The surface of ClpS, the ATP-dependent Clp protease adapter from Actinomycetota, that this antibody Fv covers centres on a loop and two helices. It offers exposed backbone, hydrophobic side chains and a charged lysine.

Target: MASVKPLRRSSTKSDVASETTVVTQRPWHVVVWNDPVTPMKVVVVVFKKVFGYSNNKCTQLMLSVHHDGRAVVWSGQRERAESYCVKLQVAGLQSTVEQDS

Starting Fv: VH: EVTLKESGPALVKPTQTLTLTCTFSGFSLSTSSKRAGWIRQPPGKALEWLANIYWNDIKVYNPSLKNRLTISKDTSKNQVVLTMTNMDPVDTATYYCARDFMRFFDVWGQGTMVTVSS VL: DIQMTQSPSSLSASVGDRVTITCLASEDIFRFVAWYQQKPGKAPKLLIYAANKLESGVPSRFSGSGSGTDYTLTISSLQPEDFATYYCQQADSLPLTFGGGTKVEIK

Co-folded model of the target and the binder:
């Protein structure tokens, strides 16, 4: 049993309750919506600063935003998704959070 | 196959308002990824971007013409409409509608020549 | 506004020649550039987008390259149907702007 990897970790003991991923299997998605005013290069730079992705991935995400009108730029736990959404909004991008239906 | 066709008057008098309609076939403007724009070309001269409209009804205009241009869409008819006020002989050009593709234009109409003269 | 300076304004070439057309942007456009071909009396046709991506149905003799402010369209072996005017267009910033065109003529 294994507790948790890192998670985590800690100490002590024991045997075994592992952290499970089954609390929800519906990740939260950070979405960026098409912005016809912001220069494409600015969007790429913001994605790199917020997520630390490669230049190629940031460019592909930006192109997907323009091609599809929106793109999912990050997925995971709700609290982190909400934090990323705020960072994108502070940087001037149109961003929302949604969960799979 | 996607096609676009411009329609409107071939001759407009100075000060009149021009209304051009672009009709899309084989492609619906109601989907979230569909976008359209207008570009003009005076005879023998380079292309000039006029305006784009997006699925969420956001509109962007060339700032040199912004007070004269209005772009709209009728998604039930697959149409995009451009209105340009206070026409002048310098506005004589071929007017194209085109599908926006990542701020490039991948499908163009044949264009319609608009002459502005008394 | 981002200016696109295209050169040369015209050139004469023979069938089979390698043709190079350049476009200089007034600021870095991060490879967000397209190239169009226009024949007399016809609408422009997209050839290359995002600096080097070939549009579907465009012959492989057309290629694009460049970065920063400097971009190039190359026709590796000119064909009779390639005599036309070519335009670059930047897509980075509004207003969208085009180069002045390069007319490719038969020598």
């Amino acid at each position: 049993m294994a507790s948790v990897k890192p998670l985590r970790r800690s100490s002590t003991k024991s045997d075994v309750a592992s952290e499970t991923t089954v609390v929800t299997q519906r990740p939260w998605h950070v979405v960026v919506w098409n912005d016809p005013v912001t220069p494409m290069k600015v969007v790429v730079v913001v994605f790199k600063k917020v997520f630390g992705y490669s230049n190629n991935k940031c460019t592909q995400l930006m192109l997907s935003v323009h091609h599809d009108g929106r793109a999912v730029v990050w997925s995971g736990q709700r609290e982190r998704a909400e934090s990323y959404c705020v960072k994108l909004q502070v940087a001037g991008l149109q961003s929302t959070v949604e969960q799979d239906s | 196959e996607v096609t676009l066709k411009e329609s409107g008057p071939a001759l407009v008098k100075p000060t009149q308002t021009l209304t051009l309609t672009c009709t899309f076939s084989g492609f619906s403007l109601s989907t979230s990824s569909k976008r359209a724009g207008w570009i003009r070309q005076p005879p023998g001269k380079a292309l000039e971007w006029l305006a784009n409209i997006y699925w969420n009804d956001i509109k962007v205009y060339n700032p040199s013409l912004k007070n004269r241009l209005t772009i709209s869409k009728d998604t039930s008819k697959n149409q995009v409409v451009l209105t340009m006020t206070n026409m002048d002989p310098v506005d004589t050009a071929t007017y194209y509608c085109a599908r926006d593709f990542m701020r490039f234009f991948d499908v163009w109409g044949q264009g319609t020549m608009v002459t502005v003269s008394s | 506004d981002i200016q696109m300076t295209q050169s040369p304004s015209s050139l004469s070439a023979s069938v089979g020649d390698r043709v190079t057309i350049t476009c200089l942007a007034s600021e870095d456009i991060f490879r967000f550039v397209a190239w169009y071909q226009q024949k007399p009396g016809k609408a422009p046709k997209l050839l290359i987008y995002a600096a080097n991506k070939l549009e579907s149905g465009v012959p492989s003799r057309f290629s694009g390259s460049g970065s920063g402010t400097d971009y190039t369209l190359t026709i590796s072996s000119l064909q009779p149907e390639d005599f036309a005017t070519y335009y670059c267009q930047q897509a980075d910033s509004l207003p969208l702007t085009f180069g002045g065109g390069t007319k490719v003529e038969i020598k």

Every structure and outcome here reflects a computed view of the interface, not an experiment. Numbering is sequential along each chain. Binder residues carry HC or LC for heavy or light chain, and unprefixed residues are the target's. Each candidate is compared with the baseline, the best design so far.

The first candidate, HC Ser32Asp + LC Leu94Ile, changes a serine that grazes Asp68 and a leucine that grazes Pro36 and Val37. It is predicted to bind worse, with no reliable placement. Repulsion from Asp68 is plausible, but either mutation could be responsible.

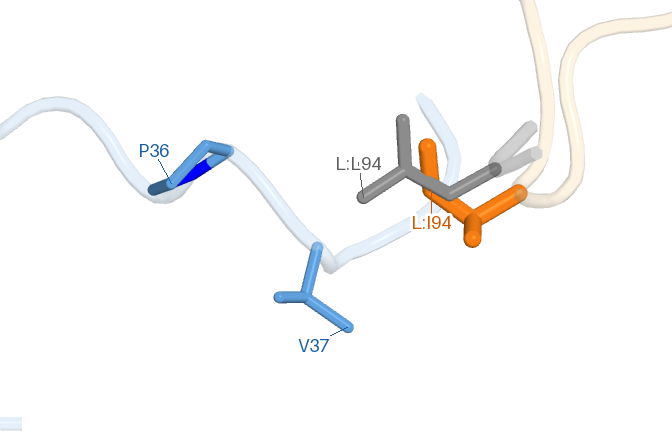
LC Leu94Ile beside Pro36 and Val37, with the old side chain gray, the new one orange and target residues blue. In every panel, a dashed line is a polar contact in that particular model; the description keeps to bonds found in a majority of the models.

HC Ser32Asn + HC Arg35Asn changes the same serine and an arginine that lies against His67 and hydrogen-bonds to the backbone of His66 and His67. Predicted binding is about the same, so the baseline stays. Both asparagines only brush the target, suggesting that the arginine's bonds are dispensable.

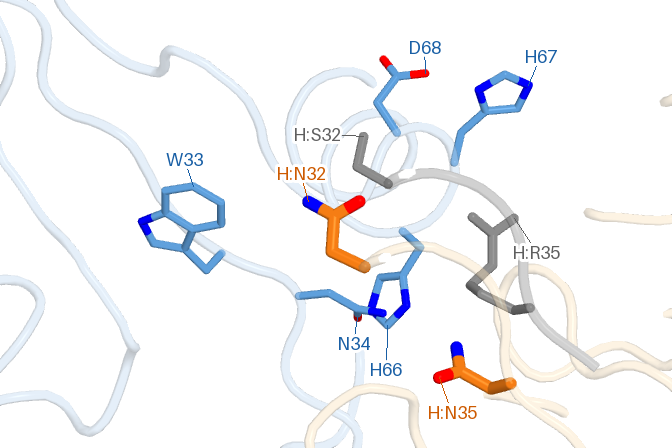
HC Ser32Asn + HC Arg35Asn near Trp33, Asn34, His66, His67 and Asp68.

In LC Phe32Tyr + LC Asp92Thr, the original phenylalanine covers Met40, Thr59, Met62 and Leu63. The aspartate bonds to the backbone of Met40 and Lys41 and forms a salt bridge with that lysine. The predicted loss is large, and the pose becomes uncertain. Threonine probably cannot replace the carboxylate, though tyrosine's hydroxyl may also cost something.

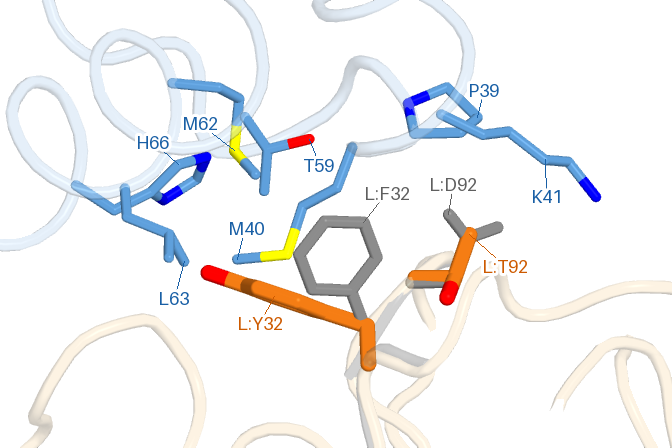
LC Phe32Tyr + LC Asp92Thr laid onto the baseline pose, near Met40, Lys41, Met62 and Leu63.

LC Phe30Val shrinks a side chain resting on Lys41. The modelled interaction gets stronger, and this becomes the baseline. Valine touches Met40, Lys41 and Val44, and LC Lys53 reaches Leu63, although some contacts with His67 and Thr59 go. A compact, branched group seems to fit this helix better than a ring.

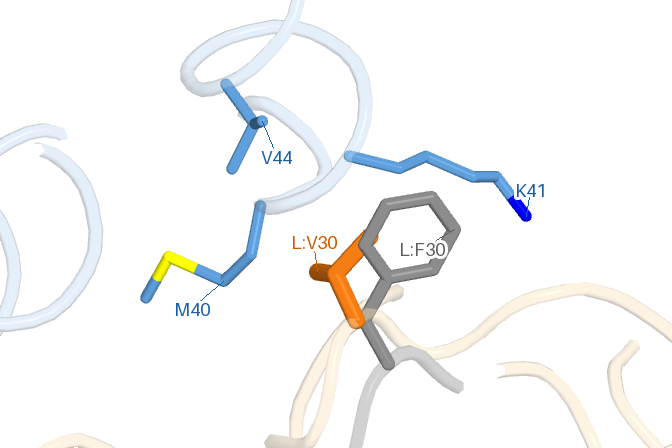
LC Phe30Val with Met40, Lys41 and Val44.

HC Ser32Thr + LC Ala50Trp alters a serine now without a steady partner and an alanine touching Leu63. The result is a predicted loss. Threonine finds no partner and tryptophan still meets Leu63, while LC Val30 loses Met40, LC Lys53 loses Leu63 and HC Met102 loses His67. The bulky indole may hold its neighbours off the surface.

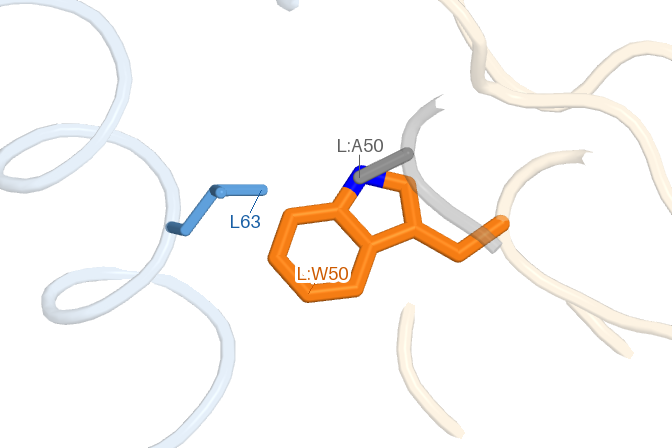
LC Ala50Trp next to Leu63.

LC Val30Tyr replaces the valine lying against Met40, Lys41 and Val44. The modelled interaction gets weaker. Tyrosine reaches only Lys41, as phenylalanine did, and several surrounding contacts revert to their starting pattern. Both rings behave alike, which points to size and shape as the cause.

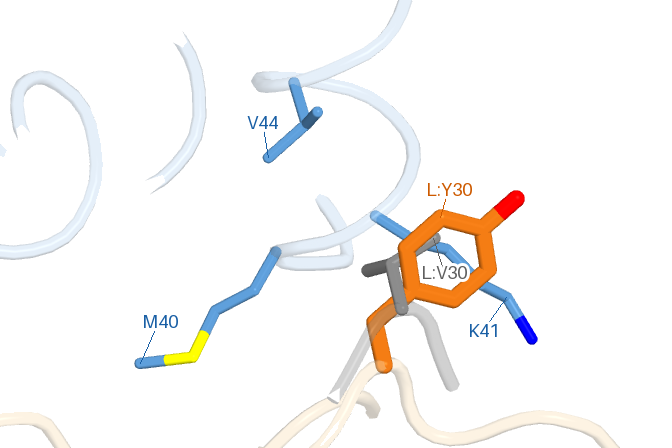
LC Val30Tyr with Met40, Lys41 and Val44.

HC Ser32Thr + HC Arg103Pro pairs the same serine mutation with replacement of an arginine that bonds to the backbone of Asp35, Pro36 and Thr38 and leans on Pro36, Met40 and His66. This candidate is predicted to bind far worse and has no dependable pose. Proline is the likelier cause, since it cannot donate hydrogen bonds to the target's carbonyls and may distort CDR-H3.

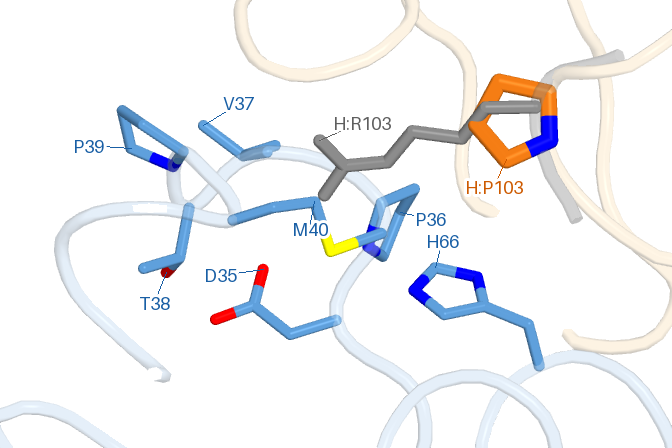
HC Arg103Pro laid onto the baseline pose, near Asp35 through Met40 and His66.

LC Asp92Phe changes only the aspartate that holds Met40 and Lys41. A large predicted loss follows, leaving the placement unresolved. A small acidic group suits exposed backbone amides and a lysine at the start of a helix, whereas phenylalanine presumably crowds them without satisfying them.

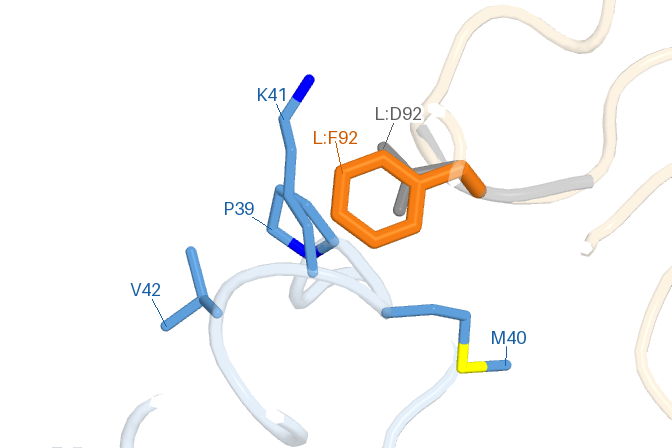
LC Asp92Phe laid onto the baseline pose, near Pro39, Met40, Lys41 and Val42.

HC Arg35Ser + HC Ile58Met replaces an arginine bonded to the His66 backbone and an isoleucine touching Pro36. The pair brings a predicted gain and is carried forward. Serine makes no steady contact, methionine spans Pro36 and Val37, and HC Phe101 regains His67. Flexible methionine may follow the loop more closely, or removing the arginine may free room near His67.

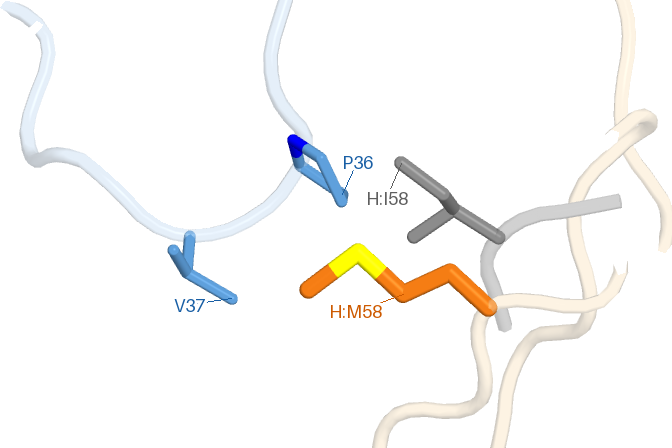
HC Ile58Met beside Pro36 and Val37.

HC Tyr54Phe + LC Phe32Val alters a tyrosine on Pro36 and a phenylalanine on Met40, Met62 and Leu63. It is predicted to bind better and becomes the baseline. The new phenylalanine keeps Pro36, while valine keeps only Met40. The contacts diminish, so they do not explain the gain.

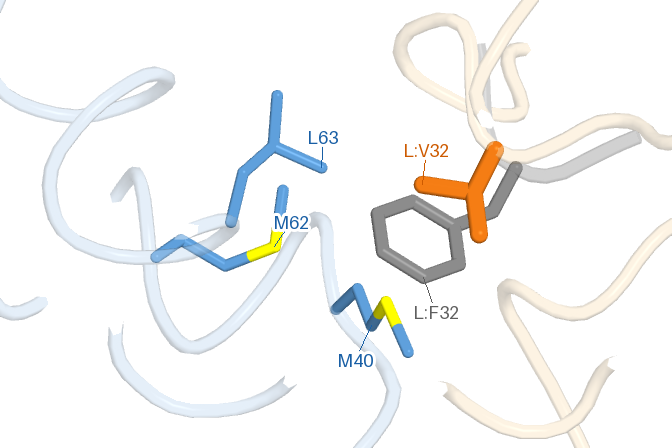
LC Phe32Val with Met40, Met62 and Leu63.

In HC Ser32Gly + HC Phe54Trp, the outgoing serine now bonds to Asn34 and the Gly69 backbone, and the phenylalanine rests on Pro36. The modelled interaction is essentially unchanged, and the baseline stands. Glycine has no steady contact, while tryptophan keeps Pro36. The serine's bonds appear to matter little, unless the larger ring compensates.

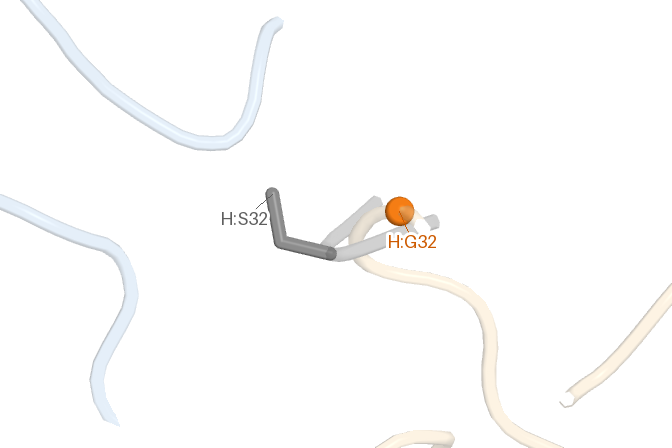
HC Ser32Gly, with the old binder laid onto the new pose and no target residue near enough to draw.

HC Phe54Pro + LC Asp28Phe replaces that ring on Pro36 and an aspartate whose backbone bonds to Lys41. The modelled interaction gets stronger, so both mutations are kept. Proline only skims Pro36, while phenylalanine retains the backbone bond and also lies against Lys41. LC Ser93 gains Pro39, though LC Asp92 loses a bond to Met40 and LC Leu94 loosens from Val37. Covering the lysine's hydrocarbon stem may help, but neither mutation is tested alone.

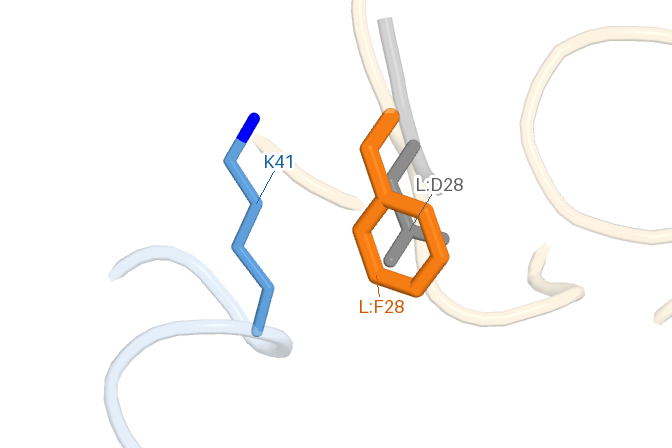
LC Asp28Phe next to Lys41.

LC Glu27Ala + LC Asp92Arg removes a glutamate salt-bridged to Lys41 and the aspartate bonded to the backbone of Met40 and Lys41. Predicted binding is far worse, with no trustworthy pose. Losing both acids and adding a positive charge probably makes this region repel the lysine.

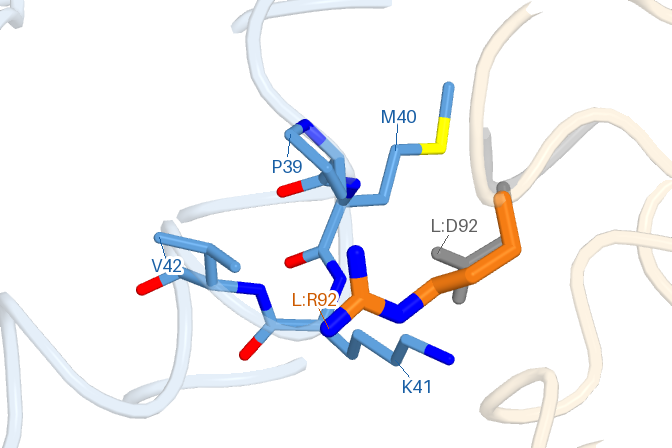
LC Asp92Arg laid onto the baseline pose, near Pro39, Met40, Lys41 and Val42.

HC Val60Trp + HC Arg103Thr changes a valine touching Pro36 and the arginine bonded to the backbone of Asp35 and Thr38. The modelled interaction gets much weaker, and no clear placement emerges. Threonine is probably too short to reach those carbonyls, although tryptophan could also crowd Pro36.

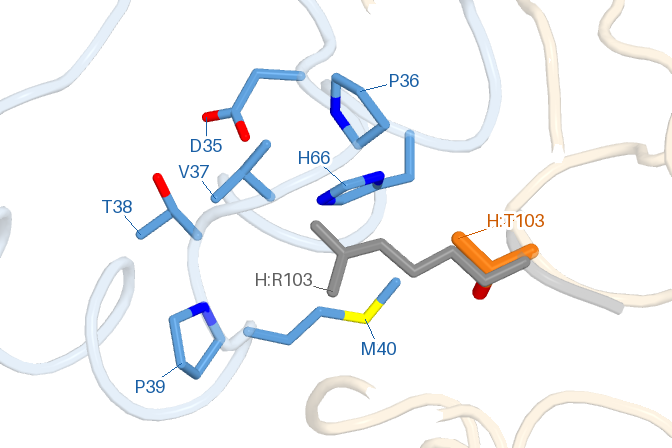
HC Arg103Thr laid onto the baseline pose, near Asp35 through Met40 and His66.

LC Val30Phe + LC Leu94Tyr enlarges a valine now touching Met40, Lys41 and Met62 and a leucine at the fringe of Pro36 and Val37. The predicted loss is large, and the pose is uncertain. Phenylalanine ranks below valine here earlier in the series but still allows a defined pose, so the tyrosine or the changed surroundings may add to the damage.

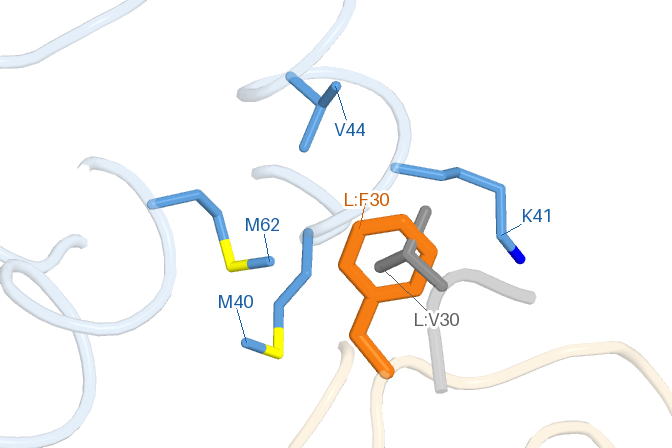
LC Val30Phe laid out with Met40, Lys41, Val44 and Met62.

HC Met102Ser + LC Glu27Lys replaces a methionine lying across Leu63, His66 and His67 and the glutamate paired with Lys41. It is predicted to bind far worse. Serine bonds to the backbone of both histidines but gives up the packing against Leu63 and His67. The new lysine hardly reaches Lys41, LC Phe28 loses its packing there, and HC Ser33 leaves Asp68. Lost hydrophobic cover and charge repulsion may both contribute.

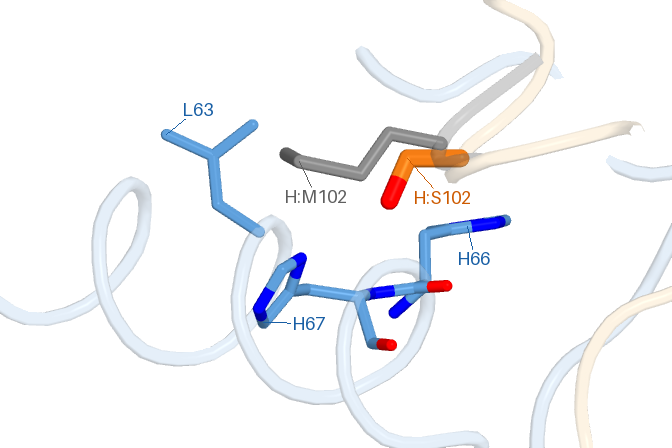
HC Met102Ser near Leu63, His66 and His67, with the old binder laid onto the new pose.

The best design overall carries HC Arg35Ser + HC Tyr54Pro + HC Ile58Met + LC Asp28Phe + LC Phe30Val + LC Phe32Val. It is predicted to bind far better than the start, with a confidently modelled interface.

Final Fv: VH: EVTLKESGPALVKPTQTLTLTCTFSGFSLSTSSKSAGWIRQPPGKALEWLANIPWNDMKVYNPSLKNRLTISKDTSKNQVVLTMTNMDPVDTATYYCARDFMRFFDVWGQGTMVTVSS VL: DIQMTQSPSSLSASVGDRVTITCLASEFIVRVVAWYQQKPGKAPKLLIYAANKLESGVPSRFSGSGSGTDYTLTISSLQPEDFATYYCQQADSLPLTFGGGTKVEIK

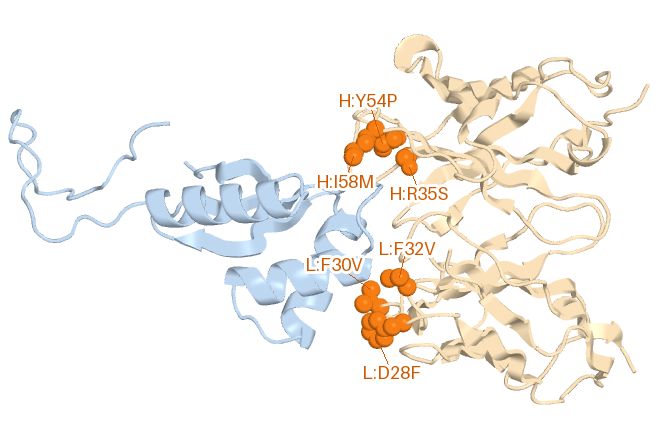
The whole final complex, with the target pale blue, the binder pale orange and side chains that differ from the start as orange spheres.

The predictions favor a binder that grips this target's exposed backbone, with HC Arg103 donating hydrogen bonds to Asp35 and Thr38 and LC Asp92 holding Met40 and Lys41. The case for the aspartate is firmer, because it is mutated alone. Around Lys41 they favor compact LC Val30 and, on evidence from paired mutations, acidic LC Glu27, aromatic LC Phe28 and small LC Val32. Flexible hydrophobic side chains appear to suit the other patches: HC Met58 over Pro36 and Val37, and HC Met102 over Leu63 and the histidines. HC positions 35 and 54 tolerate varied residues. The predictions argue against replacing either backbone anchor or putting a ring at LC position 30 and, less directly, against positive charge near Lys41, bulk at LC position 50 and changes to LC Leu94.